# Editing a nanobody against sulredoxin

Our target is sulredoxin from Methanomassiliicoccales.

Here is its sequence: MVKTVVCLTSEVLPGSMRSVEVIGRSVLVVNVEGTFYAIDGICSHGLADLSRGKLEGHILQCPRHEARFDVRNGKVLSGPVAIEGRAWDLRTYPVFVEKGCLTVDV

And here is the starting nanobody, numbered sequentially rather than by an antibody scheme: EVQLVESGGGVVQPGGSLRLSCAASGFTISSFNLYWYRQAAGIERELIASITTGGSTYYVDSVKGRFTISRDNSENTMYLQMNSLRAEDTGLYYCTALEDGTTGARLGDPTLYWGQGTLVTVSS

This is the structural model for those sequences.
Amino acid sequence: MVKTVVCLTSEVLPGSMRSVEVIGRSVLVVNVEGTFYAIDGICSHGLADLSRGKLEGHILQCPRHEARFDVRNGKVLSGPVAIEGRAWDLRTYPVFVEKGCLTVDV
Amino acid sequence: EVQLVESGGGVVQPGGSLRLSCAASGFTISSFNLYWYRQAAGIERELIASITTGGSTYYVDSVKGRFTISRDNSENTMYLQMNSLRAEDTGLYYCTALEDGTTGARLGDPTLYWGQGTLVTVSS
Repeated sequence: MVKTVVCLTSEVLPGSMRSVEVIGRSVLVVNVEGTFYAIDGICSHGLADLSRGKLEGHILQCPRHEARFDVRNGKVLSGPVAIEGRAWDLRTYPVFVEKGCLTVDV
Repeated sequence: EVQLVESGGGVVQPGGSLRLSCAASGFTISSFNLYWYRQAAGIERELIASITTGGSTYYVDSVKGRFTISRDNSENTMYLQMNSLRAEDTGLYYCTALEDGTTGARLGDPTLYWGQGTLVTVSS
């Protein structure tokens, strides 16, 4: 696991998100009402860039097939659920805030 | 042309109230997250409140419980109700907007729209 400073907290406003790359992985940092979360940045279903999706509270809608995810825990909330099993939940990553910097532990 | 115009500032006594407005033209606010910033003399602008397209709100601790952000998409306007005003609330208040689904923005990002600000003075 690698702790990396990925951006400033001021760079991800409440209700917005930012795609960052950590050790070759696409990670999405999301600000939900002042609380930061980090999840996989690529949709598990079709390689869509989740930073281009719509964020409503803690619910992220994938731009390609409108799958919805809870960004707080990575879980798939609704379709499309085209493939059986739990392999489609997104991975989450610990996020730390120190002196205005965001650190993600990948 | 896209514009945000703040209004409603003025001089009030400590403990007083003001309601700020942020009127948008050239775009509709319905798909935008909206933000209020405050700038005191000699200090960089600070985010104090926000409201998303879905109505989720955020407040910094110093204004929580005293300030209420709201939006009225039919009037294309956002509001900041400021109650129990204190001397430290004195400053220039700005609104800005960020389109939902846009990668995170910061001060100086060319995709953010800024008004000229409205001055709030809280004096004893």

Every structure and binding outcome we discuss is predicted from a modelled interface, not measured.

## D100W

If we make D100W, in CDR3, the nanobody is predicted to bind the target better. The original aspartate only grazes target K54 and L55, whereas the tryptophan rests against K54. Elsewhere, binder R106 stops packing against target E11.

You might expect a lysine to prefer an acidic partner. But lysine also has a long hydrocarbon stem, and covering it with a broad ring is a plausible source of the gain. We keep D100W, and this variant becomes the baseline, the best design so far, on which we make the next edit.

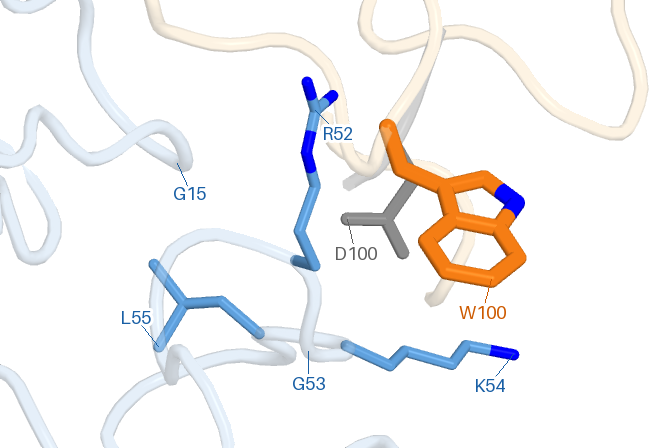
D100W beside target G15, R52, G53, K54 and L55, with the old side chain in gray, the new one in orange and target residues in blue. Each close-up shows one of several predicted models, with close polar atoms joined by dashes; only those that persist from model to model count as bonds in the text.

## G54A

It seems from the prediction that the G54A variant binds less strongly than the baseline. Binder G54, in CDR2, hydrogen-bonds through its backbone to target E56. With alanine there, the complex cannot be modelled reliably, so we have no new contacts to inspect. Glycine allows tight spaces and backbone angles that other residues resist, and this loop may need that freedom. The glycine stays.

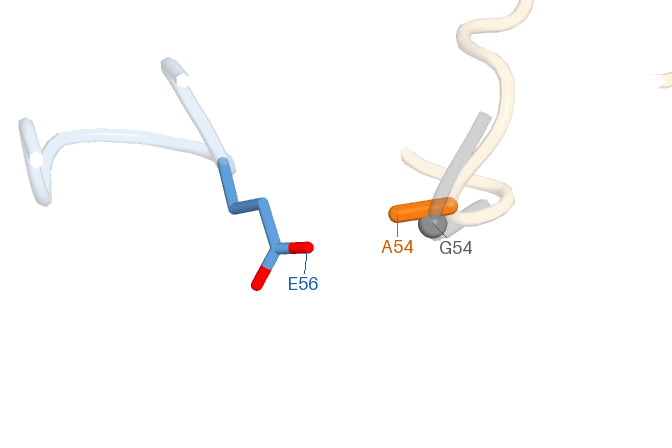
G54A in the binder, shown with target E56.

## T53F

Now, when it comes to T53F, also in CDR2, predicted binding gets better. The threonine makes a hydrogen bond to target E56. Phenylalanine gives that up and lies across target K54, L55 and E56. Over in CDR3, binder T103 comes into contact with target S51, and binder R106 is no longer close to the like charge of target R18.

The likely lesson is that covering this strand is worth more than a hydrogen bond that water can replace. We carry T53F forward.

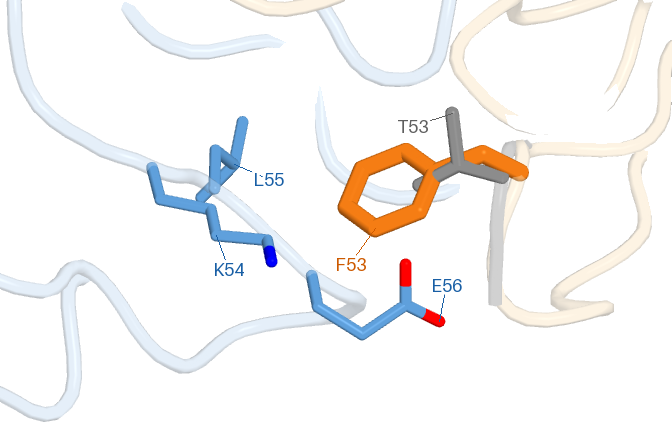
T53F alongside target K54, L55 and E56.

## Y35R+F53I

Against the target, the Y35R+F53I form is predicted to perform far worse than the baseline. Binder Y35, in CDR1, normally sits against target L13 and P14 and hydrogen-bonds to the P14 backbone, while binder F53 covers target K54 through E56. The variant gives no trustworthy bound structure.

Arginine brings a charge to a nonpolar patch, and isoleucine replaces a flat ring with a shorter, branched side chain. Either could hurt, and we cannot divide the blame. Neither edit is kept.

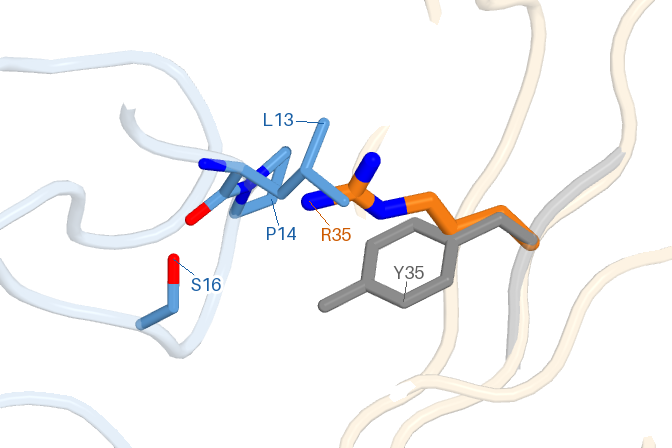
Y35R near target L13, P14 and S16, with the variant laid onto the earlier design's pose.

## S56L

We look next at S56L, and the predicted call is that it enhances binding. This CDR2 serine hydrogen-bonds to target E33, and leucine packs against that same residue instead. Glutamate has nonpolar carbons behind its charged tip, and an exposed hydrogen bond often earns little, so the added surface contact probably makes this a good trade. S56L joins the baseline.

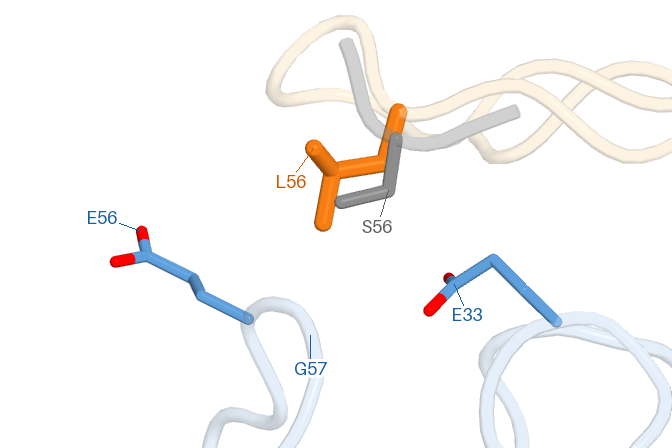
S56L with target E33, E56 and G57.

## W100P

For W100P, the predicted affinity points down. In the baseline, the CDR3 tryptophan lies against target G53 and K54, while proline keeps no lasting contact with the target. Binder G104 gains a backbone-to-backbone hydrogen bond with target M17, but that evidently does not compensate. Losing the ring is the simplest explanation, though proline may also constrain the loop. We stay with W100.

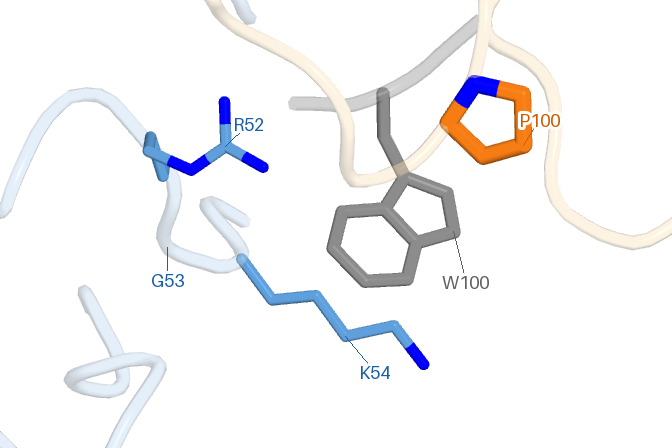
W100P next to target R52, G53 and K54.

## T52K

If we make T52K, the nanobody is expected to bind far worse. The CDR2 threonine only brushes target G15 and E33, and the lysine variant has no dependable placement on the target.

A lysine near a glutamate sounds attractive, and those faint contacts do not explain so large a loss. Perhaps there is too little room for a long, charged side chain, or perhaps threonine supports the shape of the loop. T52 remains.

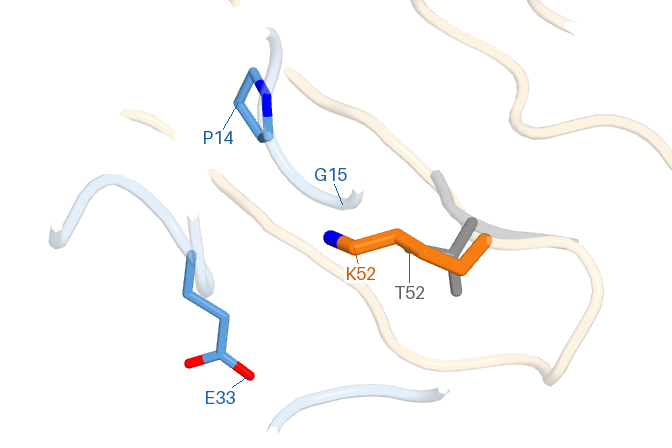
T52K with target P14, G15 and E33.

## Y35K+F53S

It seems that the Y35K+F53S variant, as modelled, binds far less strongly than the baseline. We remove the CDR1 tyrosine from target L13 and P14, along with its hydrogen bond to the backbone, and we remove the CDR2 ring from target K54, L55 and E56. No convincing complex emerges. A flexible lysine and a small serine are presumably poor substitutes for these aromatic surfaces, but this variant alone cannot tell us which matters more. Both edits are dropped.

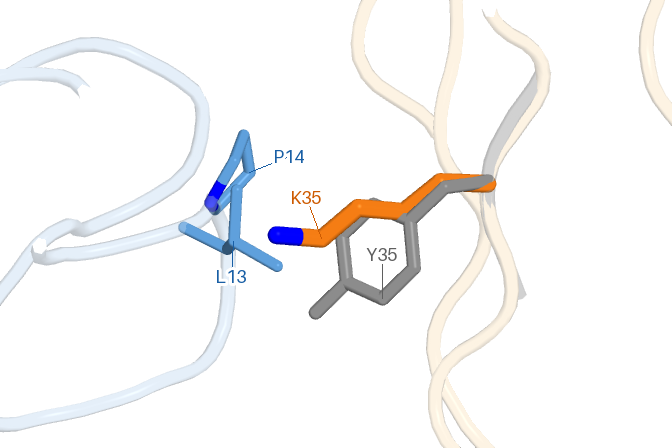
Y35K near target L13 and P14, with the variant superimposed on the earlier design's pose.

## E99R+T103S

Now, with E99R+T103S, both in CDR3, computed binding improves. Binder position 99 has no persistent target contact as either glutamate or arginine. At 103, threonine packs against target S51, whereas serine hydrogen-bonds to S51 and to the backbone of target S19. Next door, the backbone of binder G104 gains a hydrogen bond to target R18.

It is tempting to credit the serine, since shedding a methyl group may let its hydroxyl settle closer. But reversing the charge at 99 could alter the loop or act at a distance, and neither edit is tested alone. They enter the baseline together.

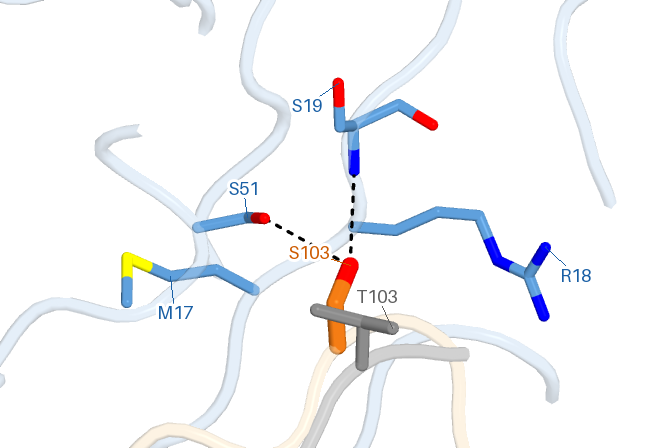
T103S among target M17, R18, S19 and S51.

## L56Y

Against the target, the L56Y form is predicted to perform on a par with the baseline. The CDR2 leucine contacts target E33, and tyrosine extends that reach to target E56 and G57. Meanwhile, binder S50 loses its contact with target P14. The gain and loss may cancel, which reminds us that a side chain can touch more of the target without improving the whole interface. We keep leucine.

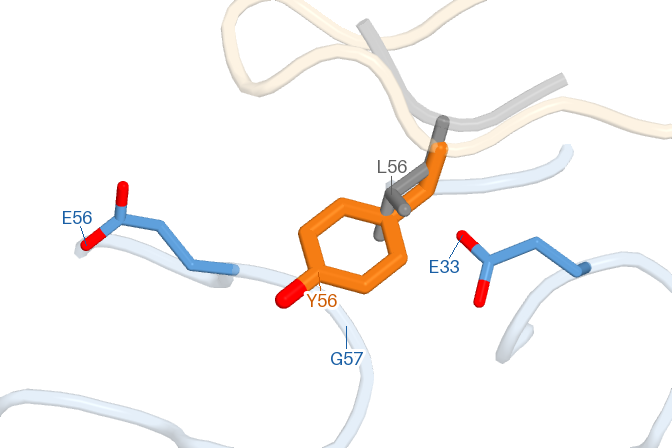
L56Y beside target E33, E56 and G57.

## Y35H+L56D

Looking at Y35H+L56D, the predicted call is sharply reduced binding. Before the edits, binder Y35 engages target L13 and P14, and binder L56 leans on target E33. Afterward, the binding arrangement is too uncertain to read.

Histidine is aromatic but shorter than tyrosine, so it may fail to reach the P14 backbone. Aspartate would put a negative charge beside the negative E33. Both are reasonable suspects, and we take neither forward.

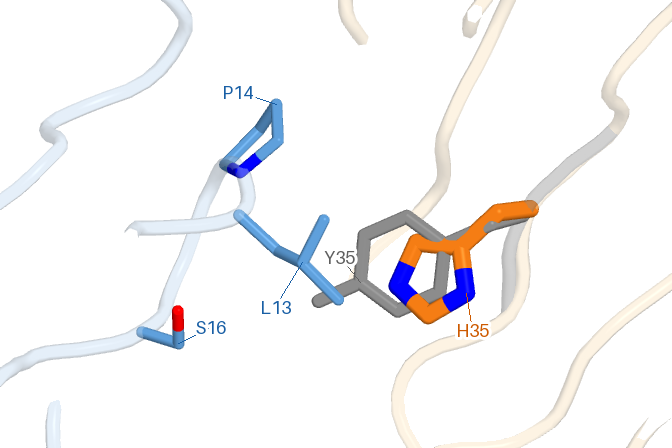
Y35H near target L13, P14 and S16, with the variant overlaid on the earlier design's pose.

## R106W

For R106W, the affinity prediction comes back lower. In the current baseline, this CDR3 arginine packs against target E11, although it also sits near the positive charge of target R18. Tryptophan removes that possible repulsion but finds no stable contact of its own, and the hydrogen bond from the binder G104 backbone to R18 disappears.

A large ring apparently needs a suitable surface to lie on, and here a flexible, positive side chain near E11 seems the better match. R106 stays.

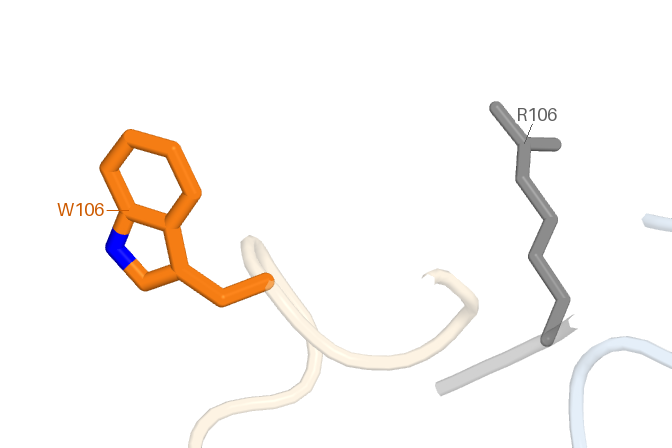
R106W with the old binder laid onto the new pose and no target residue close enough to draw.

## Y58K

If we make Y58K, the nanobody is predicted to bind worse. This CDR2 tyrosine spans target P14, E33 and G34, bridging separate loops. Lysine retains only the E33 contact, with no salt bridge despite the opposite charges, and binder S103 loses its hydrogen bond to target S51. The breadth of the ring appears more useful here than a positive charge, and we retain Y58.

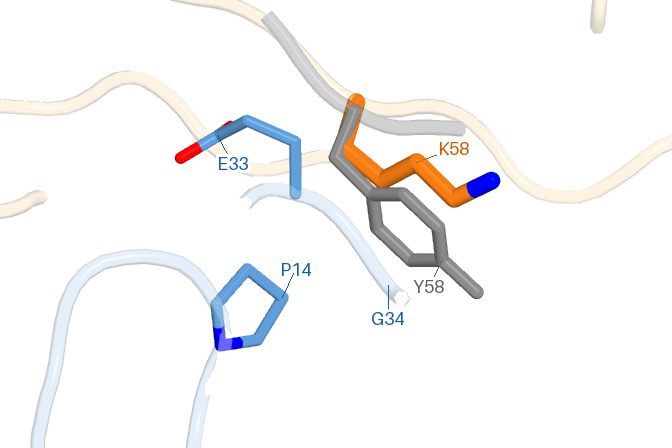
Y58K with target P14, E33 and G34.

## W100E

It seems from the modelling that the W100E variant binds much less strongly than the baseline. The CDR3 tryptophan covers target G53 and K54. Glutamate still touches K54, but it leaves G53 and shows no salt bridge.

That modest change in contacts does not fully explain such a large drop. Glutamate offers less nonpolar surface, and it may pay to shed water without forming an ion pair in return. The baseline keeps its tryptophan.

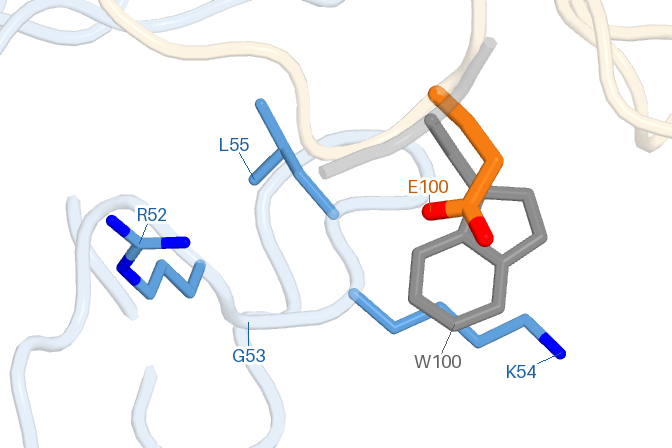
W100E alongside target R52, G53, K54 and L55.

## Y58F+W100S

Now, when it comes to Y58F+W100S, predicted binding gets worse. In CDR2, phenylalanine preserves the tyrosine's contacts with target P14, E33 and G34. In CDR3, serine merely skims target K54 and L55, where tryptophan covers G53 and K54.

The interface also shifts elsewhere. Target E56 gains a hydrogen bond from binder T52 and packing from binder L56. Binder S50 leaves target P14, and the hydrogen bonds from binder S103 to target S51 and from binder G104 to target R18 are lost. The other results at 100 make W100S the likelier cause, but we cannot clear Y58F without seeing it alone. We keep neither.

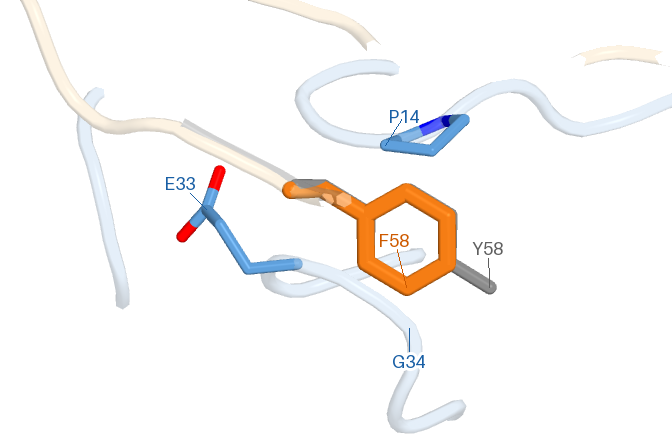
Y58F next to target P14, E33 and G34.

## F53E

Against the target, the F53E form is computed to perform worse than the baseline. The CDR2 ring that lies across target K54, L55 and E56 gives way to a salt bridge with K54. Target E56 also picks up hydrogen bonds from binder T52 and the binder G54 backbone, plus contact with binder L56.

On the other side of the ledger, binder S50 comes off target P14, and binder S103 and G104 lose their hydrogen bonds to target S51 and R18, respectively. So even when the ion pair forms, it apparently cannot repay the lost ring and the loosened contacts elsewhere. F53 stays.

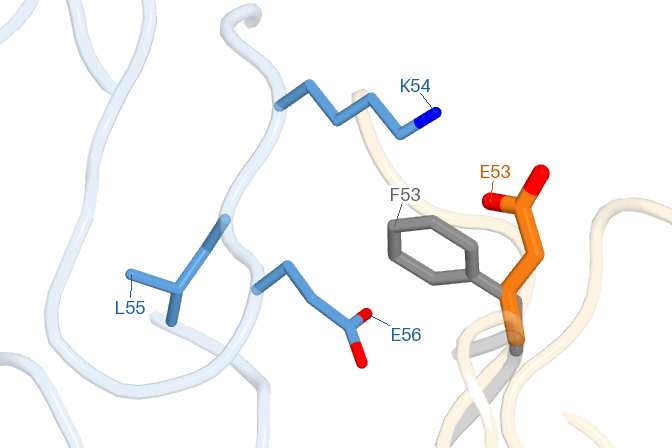
F53E with target K54, L55 and E56.

## F53S

We turn to F53S on its own, and the predicted call is reduced binding. Serine scarcely reaches target K54 and E56, on the strand that phenylalanine covers. Binder T52 gains a hydrogen bond to target E56 and binder L56 packs against it, while binder S50 loses target P14. Again the ring seems to be what counts, and we keep it.

Recall that Y35K+F53S gives a much larger predicted loss. That suggests Y35K does harm of its own, although the two variants start from different baselines.

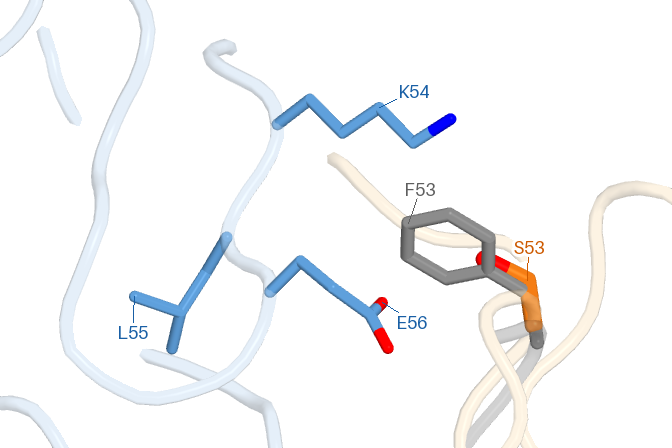
F53S beside target K54, L55 and E56.

## G101L

For G101L, predicted affinity is steeply down. This CDR3 glycine lies at the edge of contact with target S51, R52 and G53, and the leucine variant yields no reliable bound model. Light contact need not mean spare room: leucine may collide with the target, or the loop may require a turn that favors glycine. We cannot tell which, and G101 remains.

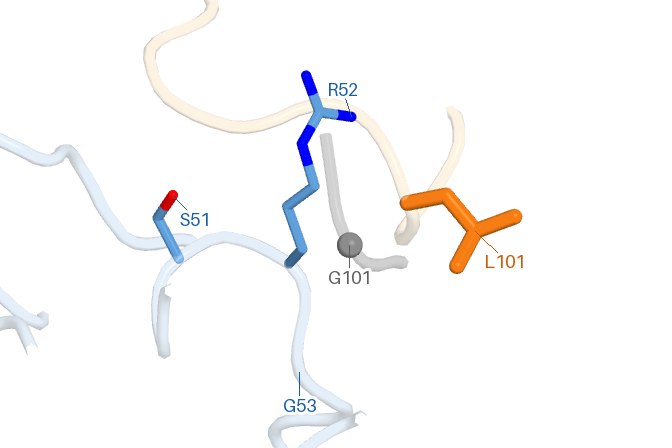
G101L near target S51, R52 and G53.

## A105V

If we make A105V, the nanobody is expected to bind about equally well. The CDR3 alanine has only glancing contact with target E11, V12, L13 and R18, and valine is similarly loose against E11 and R18. Binder S103 gains a hydrogen bond to the backbone of target M17, without a clear benefit. The position seems to tolerate a little extra bulk, and the baseline is unchanged.

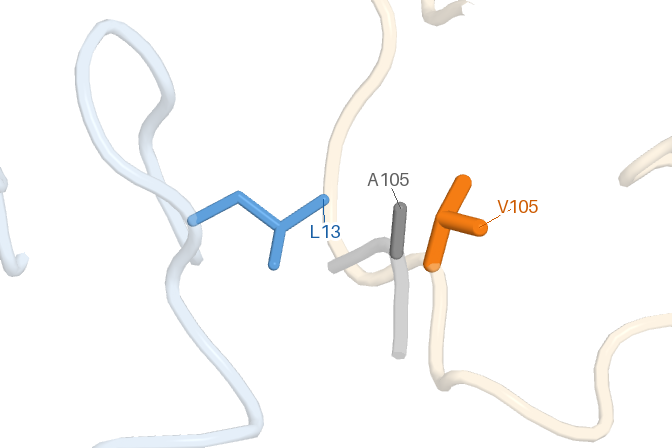
A105V shown with target L13.

## D100W+T53F+S56L+E99R+T103S

Our best design overall carries these five edits. It is predicted to bind far better than the starting nanobody, with moderate confidence in the modelled interface.

Here is its sequence: EVQLVESGGGVVQPGGSLRLSCAASGFTISSFNLYWYRQAAGIERELIASITFGGLTYYVDSVKGRFTISRDNSENTMYLQMNSLRAEDTGLYYCTALRWGTSGARLGDPTLYWGQGTLVTVSS

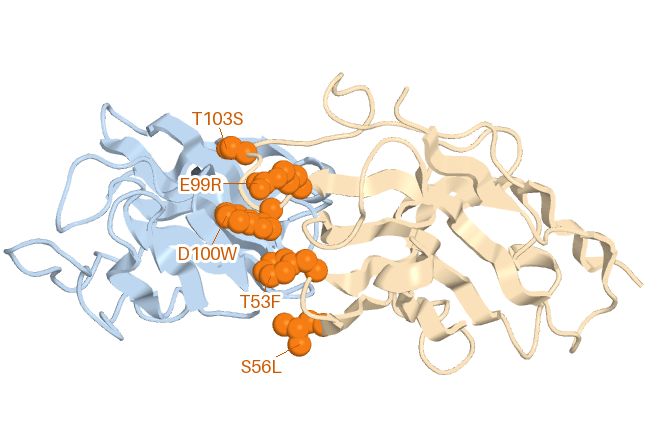
The whole final complex, with the target in pale blue, the binder in pale orange and the side chains that differ from the start as orange spheres.

## What this target wants from a binder

The predictions favor broad aromatic side chains along target G53 through E56, supplied by binder F53 and W100. Although that stretch carries charges, the acidic and small polar alternatives fare worse at both positions, as does proline at 100. Beside target E33, leucine at binder 56 beats serine, and tyrosine does about as well as leucine.

Around target P14, they favor keeping what the nanobody starts with. Binder Y35 provides a ring and a hydrogen bond to the target backbone, though its replacements all come paired with other edits. Binder Y58 links P14 to target E33 and G34, which lysine fails to do. Binder L47 and S50 also contact P14, and binder N33 hydrogen-bonds to the backbone of target G15, but these positions go untested.

Toward target M17, R18, S19 and S51, the favored arrangement is polar, with hydrogen bonds from the small S103 and the G104 backbone of the binder. Remember that the serine's benefit is seen only together with E99R. Near target E11, binder 106 does better as arginine than as tryptophan.

Finally, the predictions argue against enlarging binder G54 or G101, placing lysine at binder 52, or trading a well-seated ring for a charge just because an opposite charge lies nearby.